Student: Which surface of the target does the binder cover?

Tutor: The target is an FBD domain-containing protein from Brassicaceae. The binder, a 63-residue minibinder, covers its N-terminal helical region and an adjoining stretch of sheet, with three helices and a short strand. The structures and effects we discuss all come from computation, with no experimental measurement behind them.

Student: These are the sequences.

Target: MMRNFLSGIANVKDMTISSSTLEIIYDYSRCEPLPLFSNLSSLRVEFHDYSWEMLPMFLESCPNLKYLVVGSTRYLDRKRIDILSRPRCLLSSLKYVKIARPLKGEPKEMKLVSYLLENSKILKKLTLCFDGSMKKEESVTFRELLTIPRLSTSCQVVVL

Starting binder: DEMERLERRLRDGDREQNREARAEARRAAEEFLREGSPSPERREIVRRYLAAVDELRLRRKPD

Backbone model:
């Protein structure tokens, strides 16, 4: 059932997927390999606080992804995945990432930022949004942001 | 601008393509339930599958 559905949509150009759906796909991928979404150029993921770690598993099936948008989620407490892979699209195709969800500067949020900056070889721009109240406590969080190594040396980090 | 337009496009997907995907998933689920004995486990499999499909937003390349 899931195999045929995923194969039937393997040619899509754009996809928006929630963390709930990503979790179901992650469980499926433990049993059978996902098809390659070779035509997928733009992906929006709406995730819960900790579920972003399932994102690299899905990105392994998206070798030509160019745009990634990480959107807002409903509250959910989740803690499962400890080891993060390094999908091919981070090395060869991913150029633009926006985290559209207002960040509070919490360690778990900054871990996603670090993962993207440290593992994305051709990233041109990473766009971040911080919670309005955060802008007044900015010095520690922004200093941390500046110290994160960038695998893409030309990557611009834009804070909205 | 370009990123903002992309965000709007991604949020909605293609209405007809989303409808087609959901209809196809519903047909596959009905076939799955017909081919086996009904059970709470098989109904839960279908429920999770349909929920996952309902949350996707898709757009294929034009031919």
């Amino acid at each position: 059932m899931m195999r045929n559905f995923l194969s039937g949509i393997a040619n899509v150009k754009d996809m928006t997927i929630s963390s709930s759906t990503l979790e179901i796909i992650y469980d499926y991928s433990r049993c059978e390999p996902l098809p390659l979404f070779s035509n997928l150029s733009s992906l929006r993921v709406e995730f819960h606080d900790y579920s972003w770690e399932m994102l690299p598993m899905f990105l392994e099936s998206c070798p030509n992804l160019k745009y990634l948008v990480v959107g807002s989620t409903r509250y959910l407490d989740r803690k499962r995945i400890d080891i993060l892979s390094r999908p091919r699209c981070l090395l060869s195709s991913l150029k633009y990432v926006k985290i559209a969800r207002p960040l509070k500067g919490e360690p778990k949020e900054m871990k996603l930022v670090s993962y993207l900056l440290e593992n994305s070889k051709i990233l041109k721009k990473l766009t971040l949004c911080f919670d309005g109240s955060m802008k007044k406590e900015e010095s520690v969080t922004f200093r941390e942001l500046l110290t994160i190594p960038r695998l893409s040396t030309s990557c611009q980090v834009v804070v909205l | 601008d370009e990123m903002e337009r992309l965000e709007r496009r991604l949020r909605d997907g293609d209405r007809e393509q989303n409808r087609e995907a959901r209809a196809e998933a519903r047909r596959a689920a009905e076939e799955f339930l017909r081919e086996g004995s009904p059970s709470p486990e098989r109904r839960e499999i279908v429920r999770r599958y349909l929920a996952a499909v309902d949350e996707l937003r898709l757009r294929r390349k034009p031919d």

Each mutant is made from the incumbent, the best design so far, and compared with it. What does A28S do in the binder's second helix?

Tutor: It is level with the incumbent by the score and is not kept. Alanine only grazes the target's M1, and serine does the same, so the added hydroxyl apparently finds little to do.

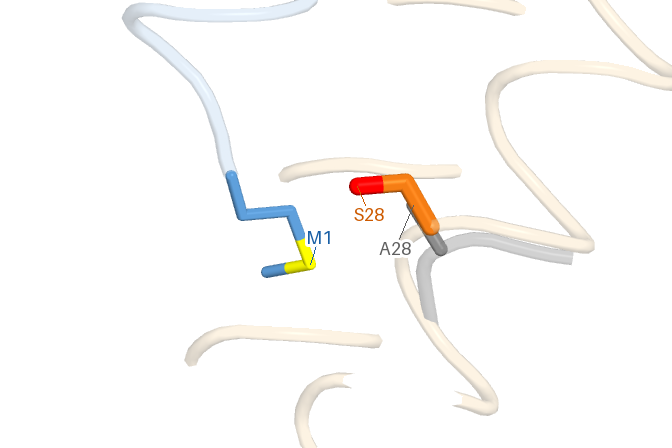
A28S beside the target's M1, with the old side chain gray, the new one orange and target residues blue. Only one of the repeated predictions is pictured each time, with dashes for its possible hydrogen bonds; the text goes by what most predictions agree on, which may be fewer bonds.

Student: What about K61E, in the binder's tail?

Tutor: Predicted binding is essentially unchanged, and lysine stays. Both side chains lie against the target's K13. An opposite charge might seem attractive there, but the glutamate forms no salt bridge.

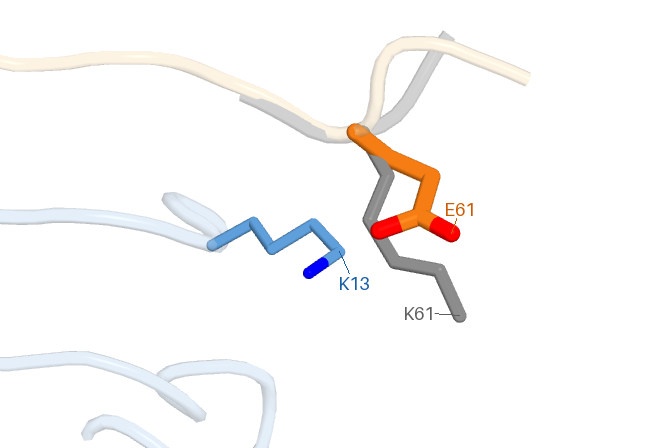
K61E with the target's K13.

Student: How do F32Y, E35Q, Y49F and R59Y fare together?

Tutor: This mutant is superior by the score and becomes the incumbent. In the second helix, binder residue 32 moves from the target's M1 to F5 and gains a hydrogen bond to the target's E32, while Q35 just reaches the target's R3. In the third helix, residue 49 trades the target's M1 and M2 for L6, retaining F5. On the strand, Y59 gives up the salt bridge to the target's D14 but preserves backbone pairing with K13 and D14. Aromatic packing around the target's F5 may help, though no single mutation can take the credit.

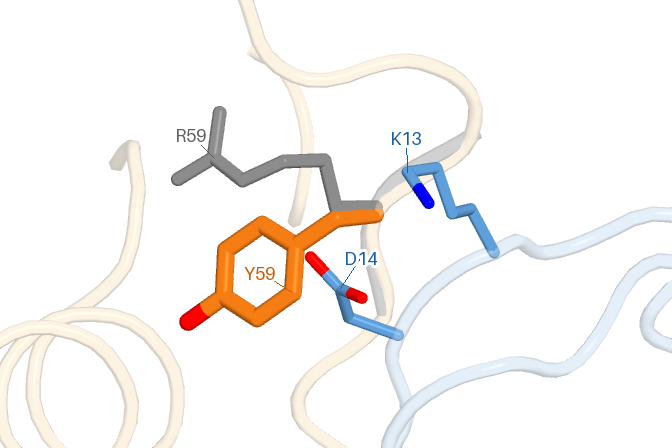
R59Y with the target's K13 and D14.

Student: And if that position 32 alone changes, with Y32I?

Tutor: Binding is predicted to weaken, so tyrosine remains. Isoleucine rests on the target's M1, losing both the packing on F5 and the hydrogen bond to E32. The binder's R42 also leaves the target's C31. Tyrosine probably suits this spot because it offers a broad ring and a polar tip together.

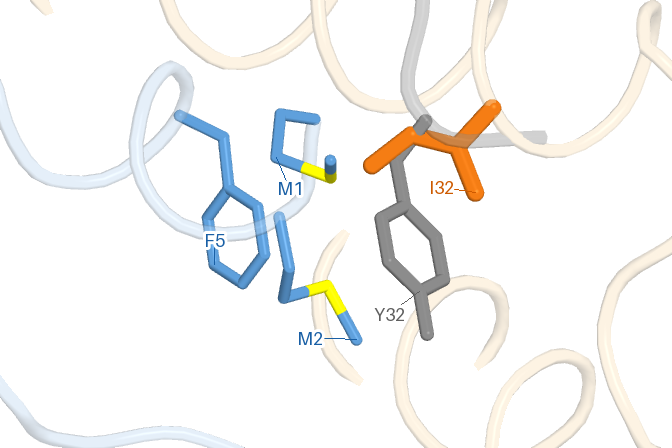
Y32I with the target's M1, M2 and F5, the old binder laid onto the new pose.

Student: What comes of L6Y, L10E, I45M and L58R?

Tutor: The mutant is far inferior by the score and is dropped. It cannot be placed reliably on the target, so I can describe only the old contacts. The binder's L6 and L10 sit on the target's sheet around S42, its I45 meets the target's D27 and Y28, and its L58 lies against the target's I9, V12 and M15. Putting charges in place of two packed leucines could be costly, but the four effects cannot be separated.

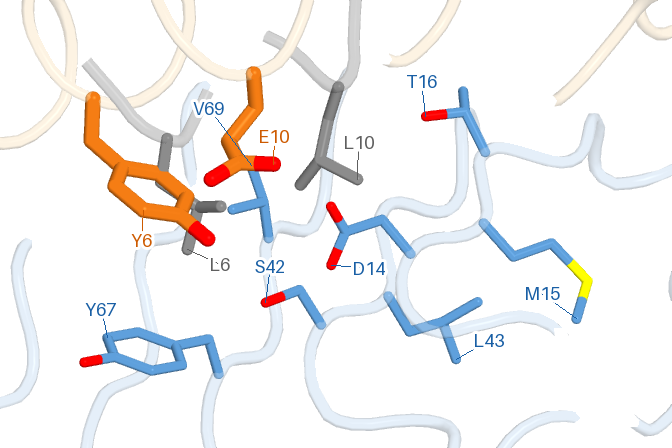
L10E and L6Y near the target's D14, T16, S42 and Y67, the mutant laid onto the earlier design's pose.

Student: How does F49V compare?

Tutor: It is inferior by the score, and F49 stays. Phenylalanine spans the target's F5 and L6, whereas valine reaches only F5. The binder's Y32 also loses its contact with that F5. The smaller side chain seems to underfill this hydrophobic patch.

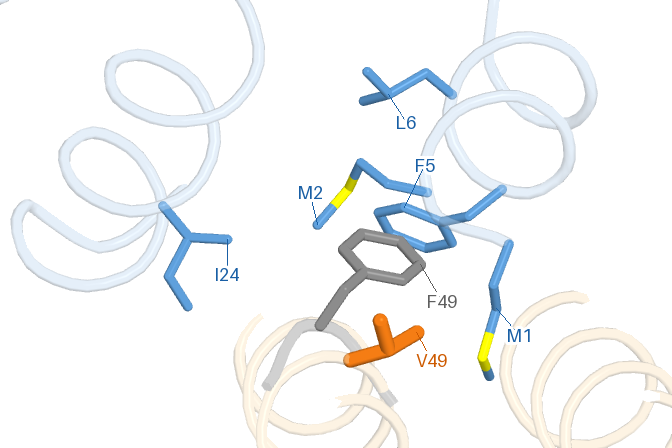
F49V with the target's M1, M2, F5, L6 and I24.

Student: What about L56M, in the loop before the binder's strand?

Tutor: L56M is predicted to strengthen binding and is carried forward. Its own contacts hardly explain this: leucine packs on the target's I17, while methionine only brushes T16, I17 and T21. Elsewhere, the binder's F49 gains the target's I9, and the binder's M3 loses the target's V97. A flexible methionine may let the neighbouring parts settle differently.

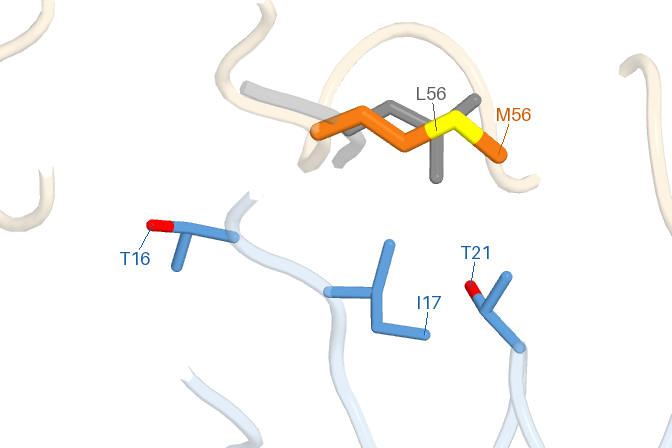
L56M with the target's T16, I17 and T21.

Student: Take L10F, A25M, Y59H and D63N together.

Tutor: They are predicted to weaken binding greatly, and none is kept. The binder's F10 adds the target's L43 but loses the hydrogen bond to T16. Binder M25 packs on the target's I9, H59 retains the strand pairing, and N63 has no lasting contact. Meanwhile the binder's Y32 and I45 leave the target's F5, and its F49 leaves I9. The added bulk may disturb that cluster, though the responsible mutation is unclear.

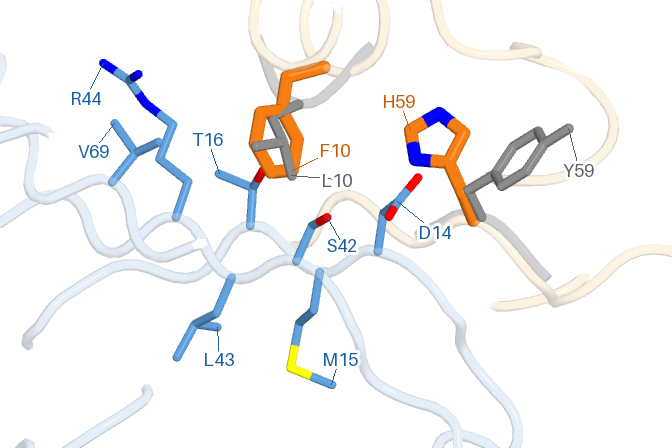
L10F and Y59H near the target's D14, T16, S42, L43 and R44.

Student: What happens with M3Q in the first helix?

Tutor: By the score it is superior, and it becomes the incumbent. Methionine lies on the target's Y67 and Y96. Glutamine keeps Y96, releases Y67 and hydrogen bonds to the target's K125. Its amide plausibly suits a spot where an aromatic ring neighbours a lysine. The gain comes despite the binder's R57 now sitting near a like charge, the target's R44.

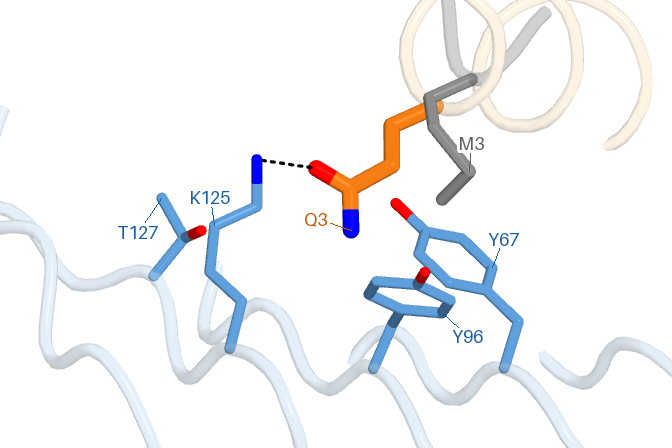
M3Q with the target's Y67, Y96, K125 and T127.

Student: And E24K, in the second helix?

Tutor: A large weakening of binding is predicted, so glutamate stays. Both residues pack on the target's G8, and the contacts do not explain the drop. Reversing the charge could upset the arginine-rich binder's own helices, but that is conjecture.

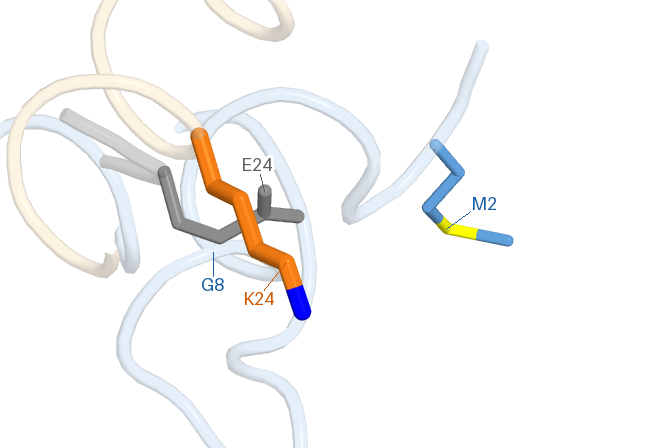
E24K with the target's M2 and G8.

Student: How about A28Q, Y32M, R42T and R57V?

Tutor: That combination is far inferior by the score and is discarded. The binder's Q28 and M32 both settle on the target's M1, and the tyrosine's contacts with the target's N4, F5 and E32 vanish. Threonine loses the arginine's packing on the target's C31 and its salt bridge to E32. Binder V57 keeps the backbone pairing with the target's T16 and removes the like-charge encounter. Losing both links to the target's E32 may outweigh that relief.

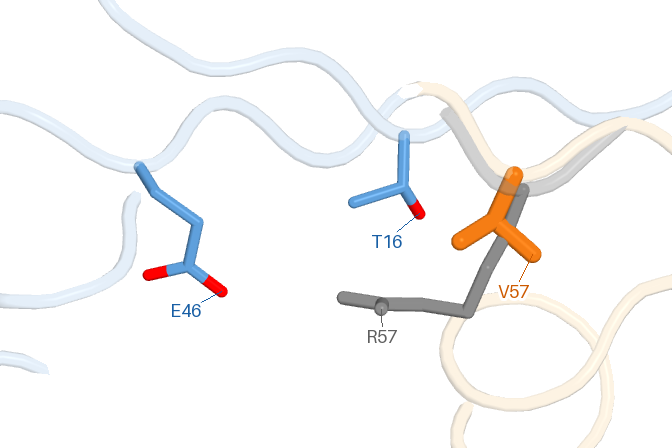
R57V with the target's T16 and E46.

Student: What does I45W do in the third helix?

Tutor: It is predicted to weaken binding sharply, and I45 is retained. Isoleucine fits among the target's F5, D27 and Y28. Tryptophan keeps F5 and Y28, adds M2 and I24, and hydrogen bonds to the I24 backbone. However, the binder's R42 loses its salt bridge to the target's E32, and the binder's F49 loses the target's I9. The large ring appears to make its contacts at its neighbours' expense.

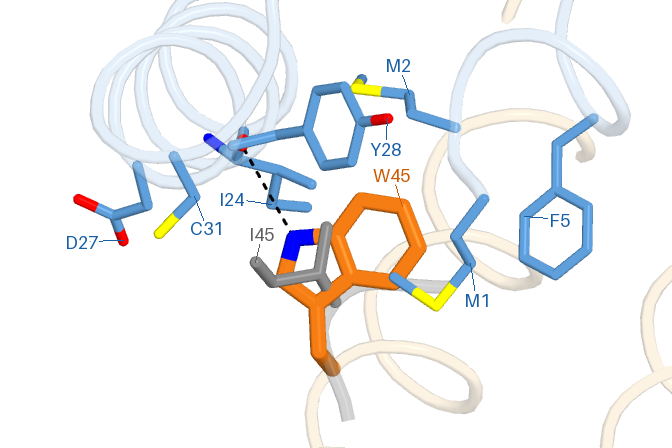
I45W among the target's M2, F5, I24, D27 and Y28.

Student: What is the verdict on E7I, A28T, E31R and R57M?

Tutor: Inferior by the score, so the incumbent stands. The binder's E7 hydrogen bonds to the target's Y67 and forms a salt bridge with K98; isoleucine can do neither and scarcely reaches K98. Binder T28 gains hydrogen bonds to the backbone of the target's F5 and G8, R31 loses a faint contact with the target's M2, and M57 stays paired with the target's T16. The lost glutamate is a plausible cause, though it is not tested alone.

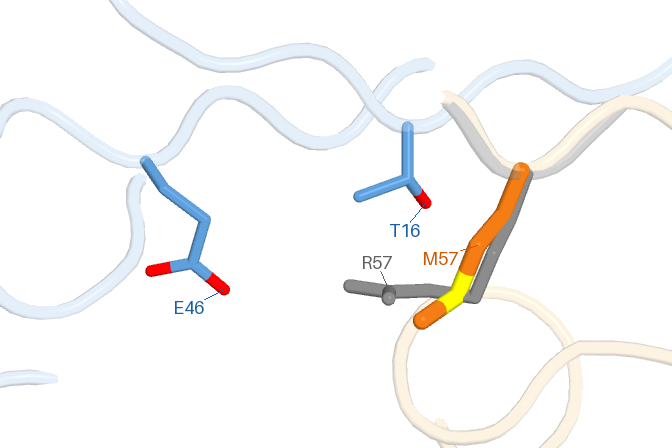
R57M with the target's T16 and E46.

Student: And P62L, near the binder's end?

Tutor: The score puts it about even with the incumbent, and proline stays. Proline has no persistent target contact, while leucine packs on the target's K13. Touching a flexible lysine at the rim seems to be worth little.

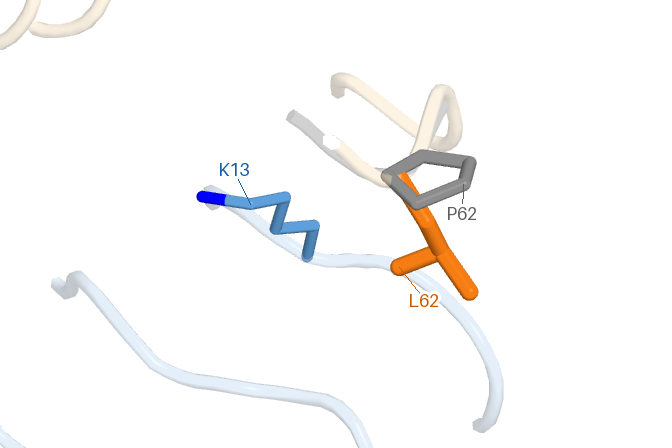
P62L with the target's K13.

Student: What does A28S do on the present incumbent?

Tutor: Again it makes no appreciable difference to predicted binding and is not adopted. Alanine now skims the target's F5, S7 and G8, and serine hydrogen bonds to the backbone of F5 and G8. Those bonds may merely repay the cost of taking a hydroxyl out of water.

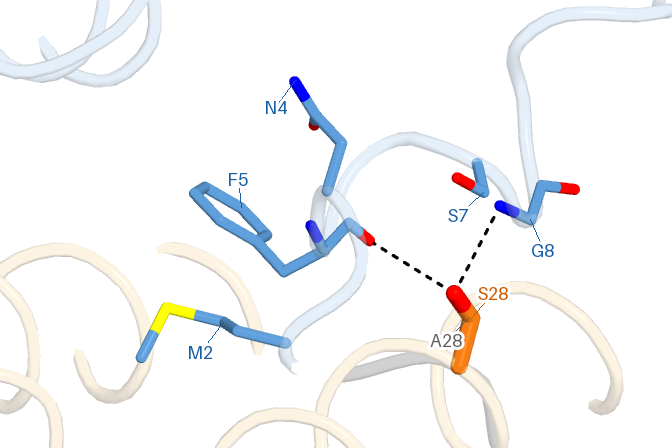
A28S with the target's M2, N4, F5, S7 and G8.

Student: How do Q3D, L10M, A28R and A29Q turn out?

Tutor: Much weaker binding is predicted, and all are set aside. The binder's D3 forms a salt bridge with the target's K125 but leaves Y96. Binder M10 spreads over more of the target's sheet while losing Y67. Binder R28 packs on the target's F5 and hydrogen bonds to S7, but Q29 only grazes the F5 that alanine packs against, and the binder's I45 loses it too. Long polar side chains may crowd that ring, although no mutation is isolated.

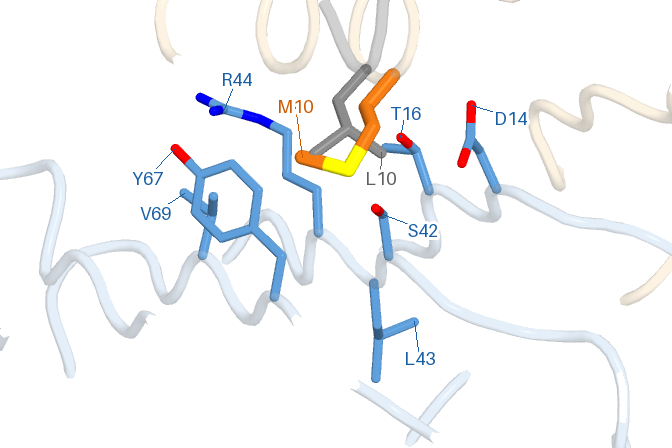
L10M near the target's D14, S42, L43, R44, Y67 and V69.

Student: What about L10W, Y32M, R48H and F49G?

Tutor: By the score this mutant is far inferior, and it is not kept. No dependable bound arrangement emerges. In the incumbent, the binder's L10 sits on the target's S42, R44 and Y67, its R48 forms a salt bridge with the target's D27, and its Y32 and F49 both meet the target's F5. Removing both aromatic rings probably hurts, as the single mutations there suggest, but the other changes may contribute.

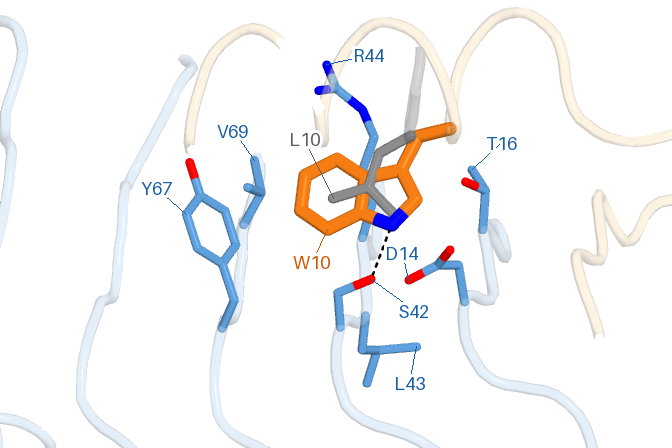
L10W near the target's T16, S42, R44 and Y67.

Student: Which design is best overall?

Tutor: The one carrying M3Q, F32Y, E35Q, Y49F, L56M and R59Y. It is far superior to the start by the score, and its interface is predicted with confidence.

Final binder: DEQERLERRLRDGDREQNREARAEARRAAEEYLRQGSPSPERREIVRRFLAAVDEMRLYRKPD

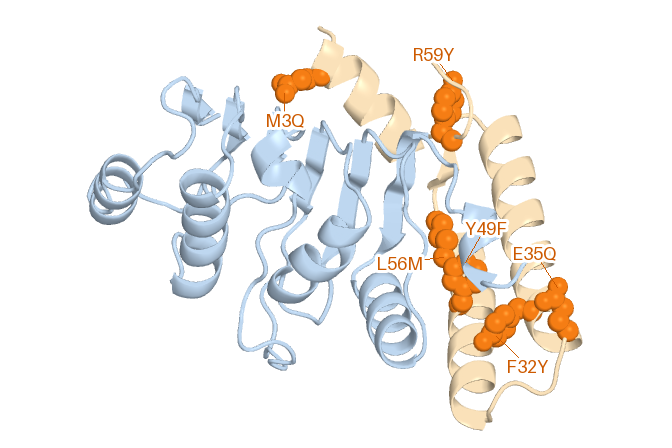
The final complex, with the target pale blue, the binder pale orange and side chains that differ from the start as orange spheres.

Student: So what does this target want from a binder?

Tutor: The predictions favor a fitted hydrophobic cluster around the target's F5, made by the binder's A29, Y32, I45, V46 and F49. Tyrosine is preferred to isoleucine at 32, phenylalanine to valine at 49, and isoleucine to tryptophan at 45.

Along the target's K13 to T16, binder residues 57 and 59 pair through their backbones, which persists with several side chains. L58 packs between them, and methionine is favored just before them at 56. Leucines at binder positions 6 and 10 cover the target's sheet; every replacement fares badly, though always alongside other mutations.

Around these, the best design pairs the binder's Q3 with the target's K125, E7 with the target's K98, R9 with the target's D14, R42 with the target's E32 and R48 with the target's D27. Of these, only Q3 is supported by a single mutation. The predictions argue against lysine at binder position 24 and against overfilling or hollowing out the cluster, and they give little reward for changes at 61 or 62 or for serine at 28.